Engineer: The target is a hydrolase, and the site is a largely helical, acidic patch on its surface. The binder is a 76-residue minibinder.

Target sequence: MDYFMIEENAVNRLVKEWNTYGQIVVAYDFDNTVYDYHKEGHDYSEVIELIHELDEAGAYLMVYTARPNTELYKVRNYLKENMIPFDSINKMPDFLPFTENKKLYYNILLDDRAGLESAVNILRKVLTKI

Starting binder: NKRRRFRRFLAVLWRFMDALRRLAEALKKLGDKDIEKKLRELVEQYKKLNNVPNFTDEEKAIFKEKVEKFFAEMRQ

A model of the two together, with the target as the first chain:
Amino acid sequence: MDYFMIEENAVNRLVKEWNTYGQIVVAYDFDNTVYDYHKEGHDYSEVIELIHELDEAGAYLMVYTARPNTELYKVRNYLKENMIPFDSINKMPDFLPFTENKKLYYNILLDDRAGLESAVNILRKVLTKI
Amino acid sequence: NKRRRFRRFLAVLWRFMDALRRLAEALKKLGDKDIEKKLRELVEQYKKLNNVPNFTDEEKAIFKEKVEKFFAEMRQ
Repeated sequence: MDYFMIEENAVNRLVKEWNTYGQIVVAYDFDNTVYDYHKEGHDYSEVIELIHELDEAGAYLMVYTARPNTELYKVRNYLKENMIPFDSINKMPDFLPFTENKKLYYNILLDDRAGLESAVNILRKVLTKI
Repeated sequence: NKRRRFRRFLAVLWRFMDALRRLAEALKKLGDKDIEKKLRELVEQYKKLNNVPNFTDEEKAIFKEKVEKFFAEMRQ
């Protein structure tokens, strides 16, 4: 099995990165990750609790959303009202070098379209080892 | 650090509000007819027995606001 297909290698890499640099950048999506976009009554509290644990441990929390810039104030207001921590929205940390690329840098992504259960499991294991 | 303290307060408050929501759901499934009364009793016990007496005035105001909004939404 390829190196990056093995969960424990992903965990160990993130732990190494966290210990080397003092934190990691955790990107999390808004719609259908922490916000019930379709109003179907889904429960997002498992992801939100993990986000609080990451914040308490010192991770950098970047909200990474496809919402247009004109709606980001709604995203910010919702996160504040619902006590969900974040450090930036669609903006890389100041301590990382600027790039002209459209893709923003993150160490790991929490997103319903990106294998959310796997990312949650990885991050939970990371939190036990840092 | 005041920012770290405030972020910690928000995490504590979020966890309490999540616990209230879960208890409300459980009581509703059981057909309990005194849901708001029981939840308000829990809120009062939380105010006496947890870190609430040590909250700043701003933190207490936020706590009160979130609790009352929860009950207002539950009545809908």

How do they meet?

Analyst: All structures and outcomes here are computed predictions, not laboratory measurements. On the binder's first helix, Trp14 and nearby nonpolar residues cover the target's surface around His52 and Met83, flanked by arginines that pair with target carboxylates. Lysines on the binder's third helix reach target Glu81.

Engineer: Each candidate changes the parent, the best binder so far. What do p.Leu10Tyr, p.Ala11Tyr and p.Trp14Tyr do on the first helix?

Analyst: They underperform badly in silico, leaving no reliable binding pose. In the parent, Leu10 rests on target Met83, Ala11 on His52, and Trp14 spans Ser45, Ile48, Glu49, His52 and Met83. Tyrosines may fit this snug surface poorly, though no single change can be blamed.

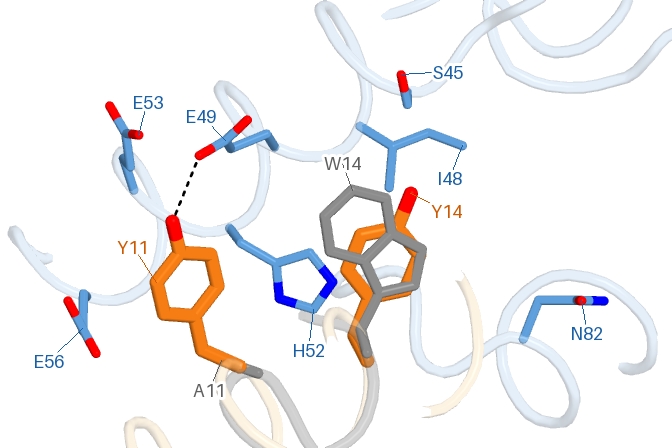
Binder p.Trp14Tyr and p.Ala11Tyr near target Ile48, Glu49 and His52, with old side chains gray, new ones orange and target residues blue. Throughout, dashed lines are the polar contacts of just the one model drawn; the description keeps to bonds found in a majority of the models.

Engineer: And p.Arg7Tyr, on the same helix?

Analyst: It is predicted to weaken binding sharply. Arg7 forms salt bridges with target Asp55 and Asp87. Uncharged tyrosine cannot replace them, which may be why the placement becomes uncertain.

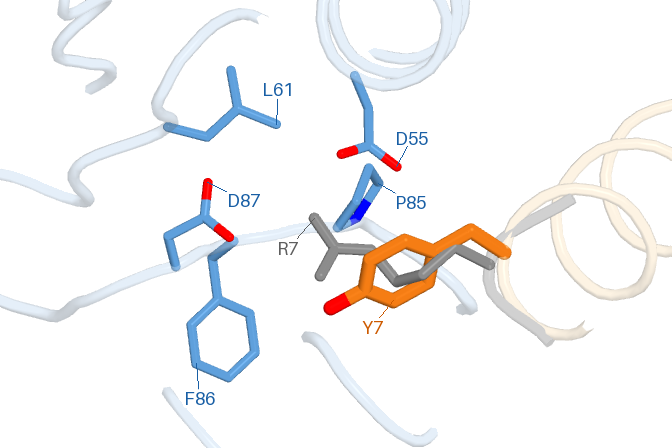
Binder p.Arg7Tyr, overlaid on the parent's pose, near target Asp55 and Asp87.

Engineer: What if p.Arg7Tyr comes with p.Leu10Met and p.Trp14His?

Analyst: That candidate also falls far below the parent in silico, with no dependable pose. Besides removing Arg7's charge, it alters Leu10's contact with target Met83 and shrinks Trp14's broad ring. Since p.Arg7Tyr is already costly alone, we learn little about the others.

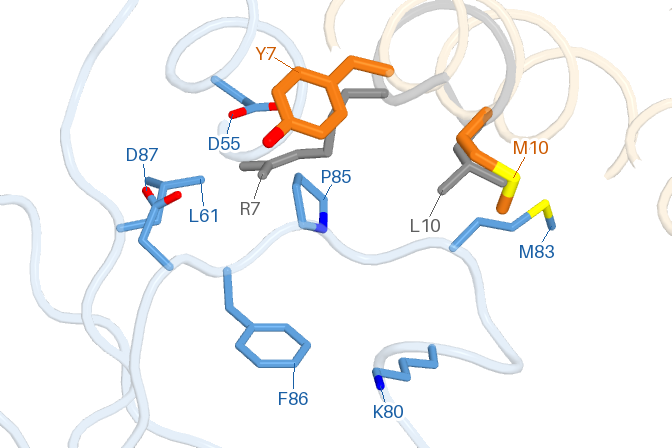
Binder p.Arg7Tyr and p.Leu10Met, overlaid on the parent's pose, near target Asp55, Met83 and Asp87.

Engineer: How about p.Ala11Leu with p.Arg15Thr?

Analyst: Predicted binding weakens greatly, and the arrangement is unresolved. Leucine may crowd target His52, where Ala11 sits, while threonine cannot keep Arg15's salt bridge to target Glu56. Either could be responsible.

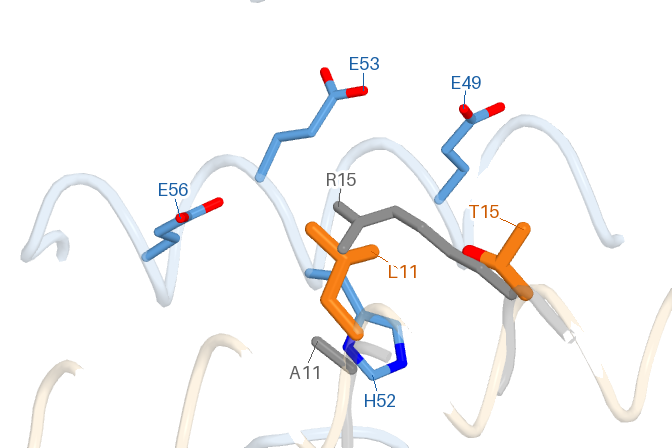
Binder p.Ala11Leu and p.Arg15Thr near target His52 and Glu56.

Engineer: What does p.Arg7Lys do?

Analyst: It underperforms by a wide margin in silico, without a trustworthy pose. Lysine keeps the charge but lacks the branched guanidinium group with which Arg7 bridges target Asp55 and Asp87. Charge alone appears insufficient in this parent.

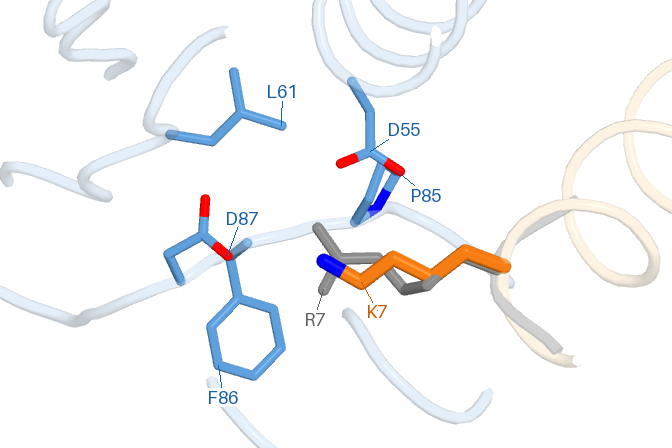
Binder p.Arg7Lys, overlaid on the parent's pose, near target Asp55 and Asp87.

Engineer: And p.Arg8Asn, p.Asp18Tyr and p.Arg22Leu along the first helix?

Analyst: Predicted binding is essentially unchanged, so the parent stays. Asn8 only grazes target Glu56, where Arg8 made a salt bridge, and Leu22 loses Arg22's links to target Asp43 and Ser45. However, Tyr18 lies against Ser45, which Asp18 hardly reached, and binder Arg4 gains contact with target Asp55. Gains and losses may cancel.

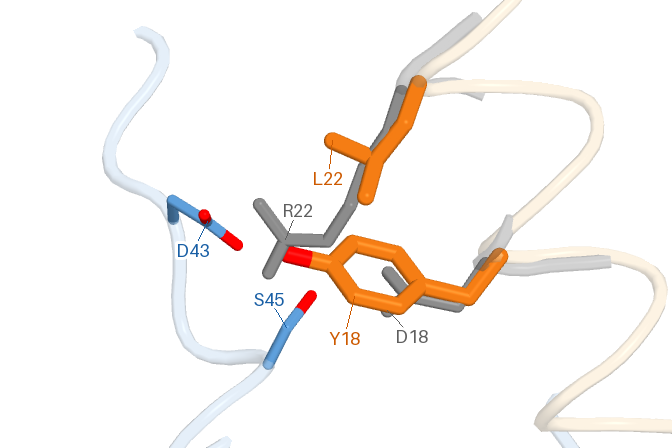
Binder p.Asp18Tyr and p.Arg22Leu near target Asp43 and Ser45.

Engineer: What happens with p.Arg15Glu?

Analyst: It is predicted to weaken binding severely, and no clear pose emerges. Arg15's salt bridge to target Glu56 gives way to a negative charge facing an acidic surface, so repulsion is a likely cause.

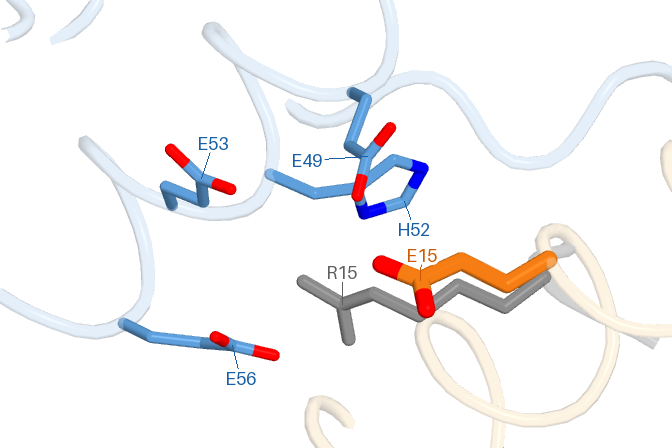
Binder p.Arg15Glu, overlaid on the parent's pose, near target Glu49, Glu53 and Glu56.

Engineer: And p.Arg7Lys together with p.Val12Glu?

Analyst: This pair strongly outperforms the parent in silico and replaces it. Lys7 gives up target Asp87 but keeps the Asp55 salt bridge and lies against Asp55 and Glu56. Binder Ala11 gains contact with target Glu56, and binder Lys66 with target Met83. Position 12 has no lasting target contact either way, yet Glu12 is all that separates this from the lone lysine candidate. It might stabilize the arginine-rich first helix, but the contacts don't explain the reversal.

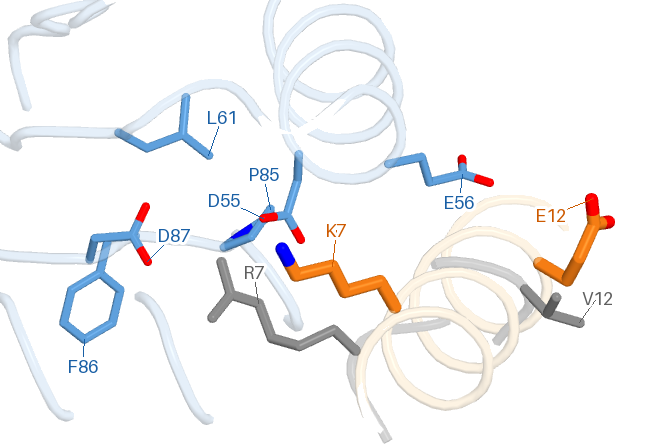
Binder p.Arg7Lys and p.Val12Glu, shown with target Asp55, Glu56 and Asp87.

Engineer: From there, what about p.Leu13Ser, p.Arg15Glu and p.Met17Ile?

Analyst: They underperform heavily in silico, leaving the binder's position uncertain. Arg15 pairs with target Glu49 and Glu56 in this parent, so charge reversal is again a suspect. Leu13 and Met17 both touch target Met83, which small, polar serine and branched isoleucine may cover less well.

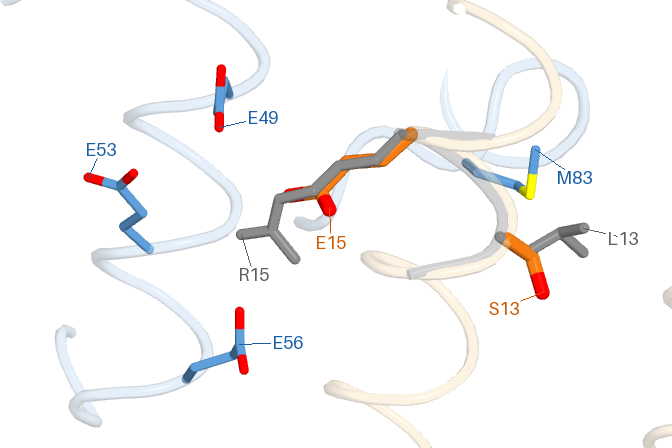
Binder p.Arg15Glu and p.Leu13Ser, overlaid on the parent's pose, near target Glu49, Glu56 and Met83.

Engineer: How do p.Lys7Met and p.Met17Ile fare?

Analyst: Modelled binding is much weaker, with no settled pose. Methionine resembles Lys7 in length but cannot form its salt bridge with target Asp55. Ile17 may also disturb Met17's fit against target Met83; the effects aren't separated.

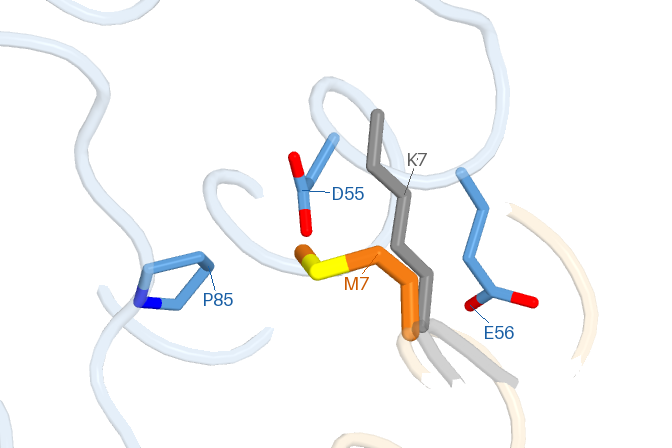
Binder p.Lys7Met, overlaid on the parent's pose, near target Asp55 and Glu56.

Engineer: On the third helix, what about p.Lys69Arg?

Analyst: It performs about level with the parent in silico and isn't kept. Arginine preserves the salt bridge to target Glu81 with less packing, while binder Arg3 loses its pairing with target Asp87. Either positive residue seems acceptable here.

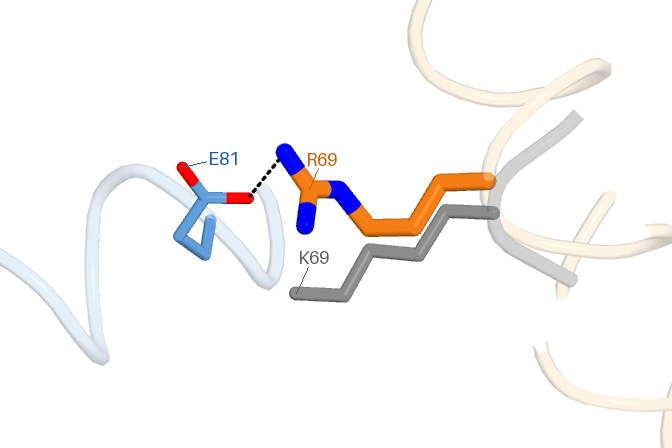
Binder p.Lys69Arg beside target Glu81.

Engineer: And p.Arg21Glu, on the first helix?

Analyst: Binding is predicted to weaken drastically, with no convincing pose. Arg21 only brushes target Asp43 and Ser45 in this parent, so lost contacts hardly explain it. A new negative charge near Asp43 might.

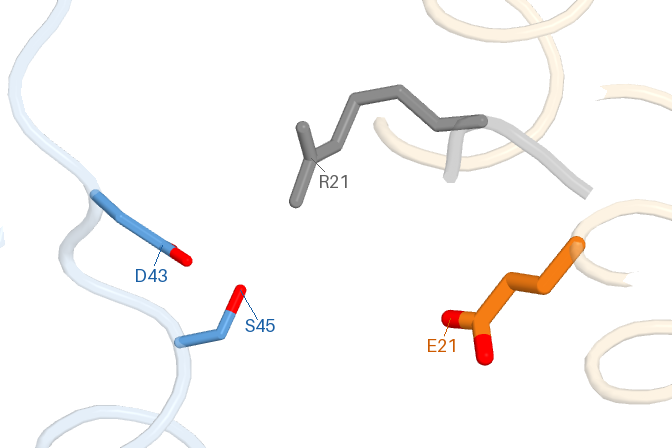
Binder p.Arg21Glu, overlaid on the parent's pose, near target Asp43 and Ser45.

Engineer: What do p.Lys47Glu, p.Lys66Gln and p.Lys69Arg do together?

Analyst: They are predicted to strengthen binding, and all pass into the new parent. Position 47, on the second helix, stays clear of the target. On the third, Gln66 keeps Lys66's hydrogen bond to the target's Glu81 backbone and its contact with Met83, so charge seems unnecessary there. Arg69 rests on Glu81 without the former salt bridge. These contacts don't account for the gain, and no one change can be credited.

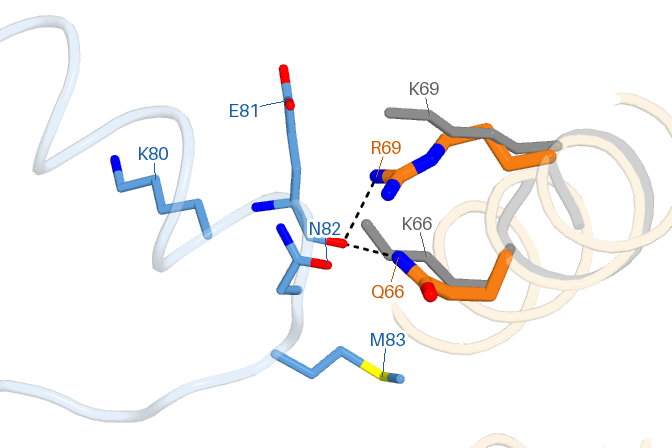
Binder p.Lys66Gln and p.Lys69Arg near target Glu81 and Met83.

Engineer: What about p.Lys7Arg, p.Gln66Lys and p.Arg69Lys?

Analyst: These reversions greatly underperform the parent in silico and yield no reliable pose. They replace Lys7 at target Asp55, and Gln66 and Arg69 at target Glu81. Lys66 and Lys69 worked alongside Lys7 earlier, so Arg7 may suit this background poorly, though it isn't isolated.

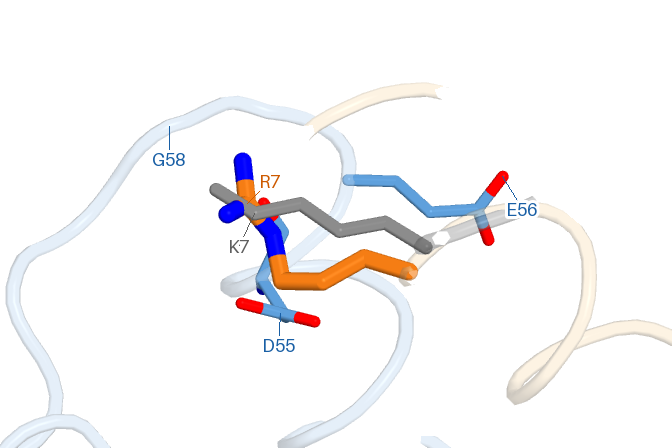
Binder p.Lys7Arg, overlaid on the parent's pose, near target Asp55 and Glu56.

Engineer: And p.Glu25Ala, p.Pro53Met and p.Gln66Asn?

Analyst: Predicted binding weakens. Binder positions 25, on the first helix, and 53, in a loop, make no lasting target contact before or after. Asn66 still touches target Met83 but loses the hydrogen bond to the Glu81 backbone, plausibly because it is shorter than glutamine. The other changes could act through the fold.

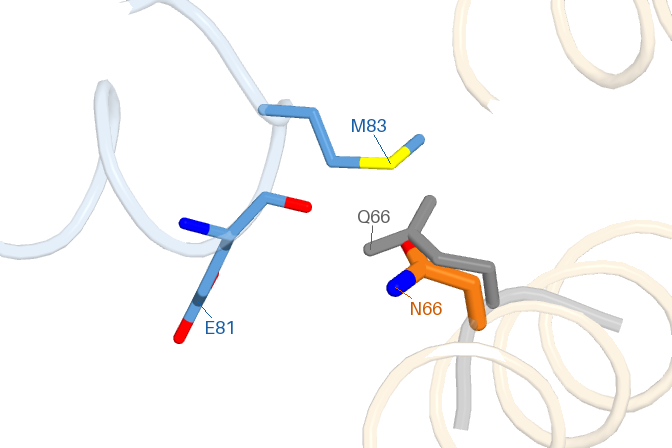
Binder p.Gln66Asn near target Glu81 and Met83.

Engineer: How about p.Leu10Arg, p.Leu13Trp and p.Arg22Leu?

Analyst: In silico they underperform severely, with no well-defined pose. Leu10 sits against target His52 and Met83, and Leu13 against Met83, where charge or extra bulk may fit badly. Leucine also cannot make Arg22's bonds to target Asp43 and Ser45, but an earlier candidate tolerated that, making positions 10 and 13 likelier culprits.

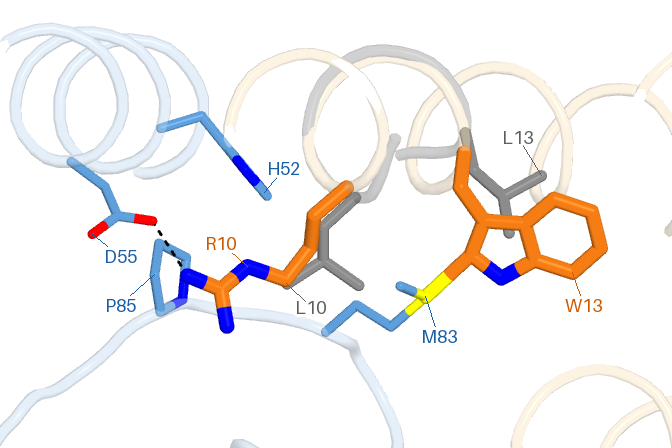
Binder p.Leu10Arg and p.Leu13Trp near target His52 and Met83.

Engineer: What does p.Ala11Arg do?

Analyst: It is predicted to weaken binding. Ala11 touches target His52 and Glu56; arginine keeps the His52 contact and forms a salt bridge with Glu56. But binder Arg15 loses its own bridge to Glu56, and binder Asp18 its hydrogen bond to target Ser45. The new pairing apparently displaces existing ones.

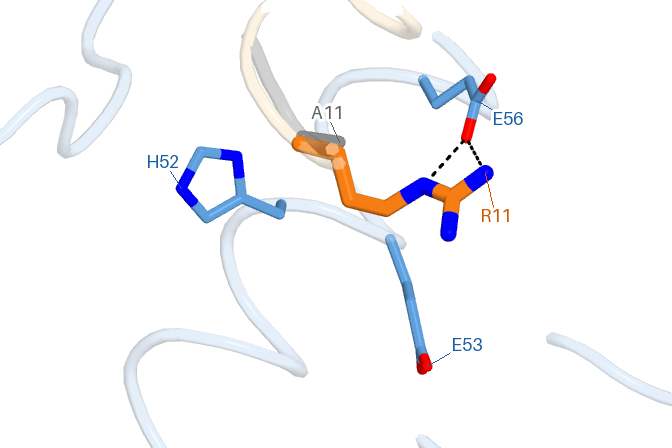
Binder p.Ala11Arg near target His52 and Glu56.

Engineer: And p.Asp18Leu?

Analyst: It outperforms the parent in silico and is carried forward. Asp18's hydrogen bond to target Ser45 becomes a packing contact. Leucine also removes a negative charge beside an acidic surface and favors helix formation, either of which could outweigh the lost bond.

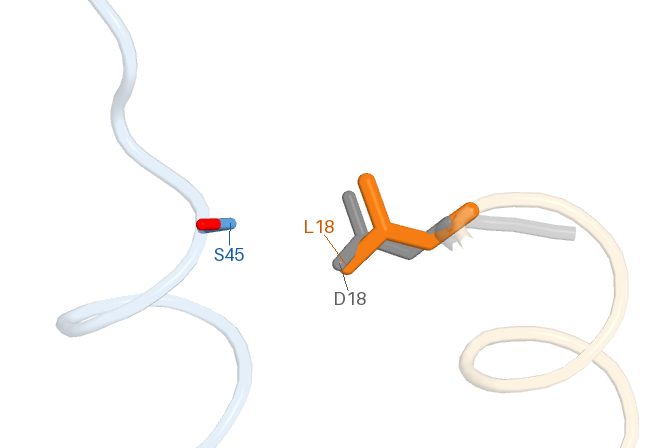
Binder p.Asp18Leu beside target Ser45.

Engineer: What about p.Ile35Ala, p.Ile62Val and p.Gln66Asn?

Analyst: That candidate underperforms in silico. Binder positions 35 and 62, on the second and third helices, stay off the target, though smaller side chains could loosen the fold. Asn66 again keeps target Met83 but misses the Glu81 backbone. The repeated loss suggests that reach matters, without proving it.

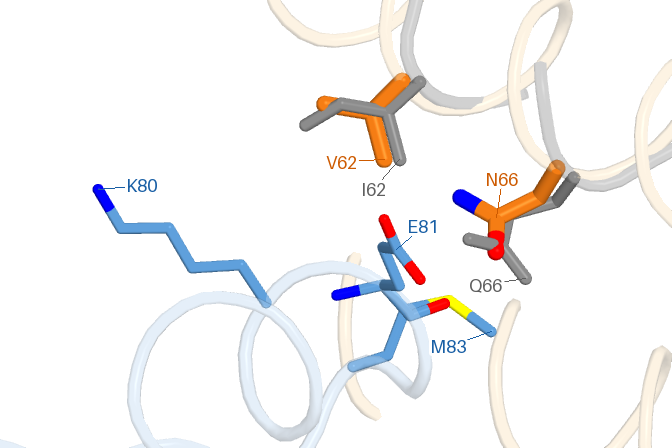
Binder p.Gln66Asn and p.Ile62Val, shown with target Glu81 and Met83.

Engineer: Which design comes out best overall?

Analyst: The one carrying p.Arg7Lys, p.Val12Glu, p.Asp18Leu, p.Lys47Glu, p.Lys66Gln and p.Lys69Arg. It far outperforms the start in silico, and its interface is confidently predicted.

Final binder: NKRRRFKRFLAELWRFMLALRRLAEALKKLGDKDIEKKLRELVEQYEKLNNVPNFTDEEKAIFKEQVERFFAEMRQ

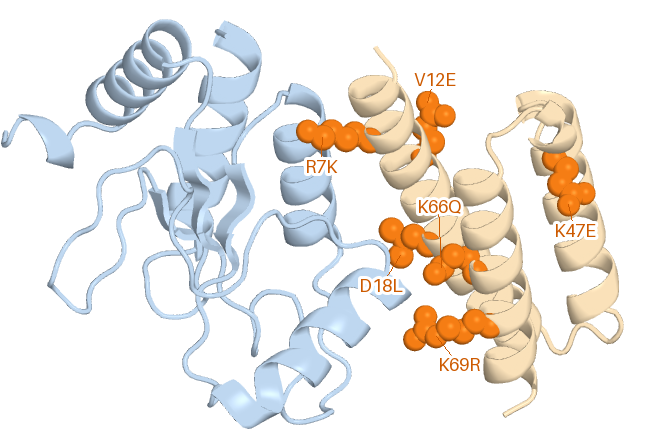
The final complex, with the target pale blue, the binder pale orange and side chains that differ from the start as orange spheres.

Engineer: So what does this target want from a binder?

Analyst: The predictions favor a closely fitted nonpolar center: binder Trp14 across the target surface from Ser45 to His52 and onto Met83, with Leu10, Leu13 and Met17 around Met83, a small Ala11 against His52, and Leu18 on Ser45. Much of that evidence comes from combined changes.

Around it, they favor positive binder residues facing target acids: Lys7 at Asp55, in the company of binder Glu12, and Arg15 at Glu49 and Glu56. Binder Arg22 pairs with target Asp43 but seems more dispensable. On the third helix, they favor a side chain at 66 long enough to hydrogen-bond to the target's Glu81 backbone, with lysine or arginine at 69.

They disfavor glutamate at binder positions 15 and 21, uncharged residues at 7, bulk at 11, and added salt bridges that come at a neighbor's expense.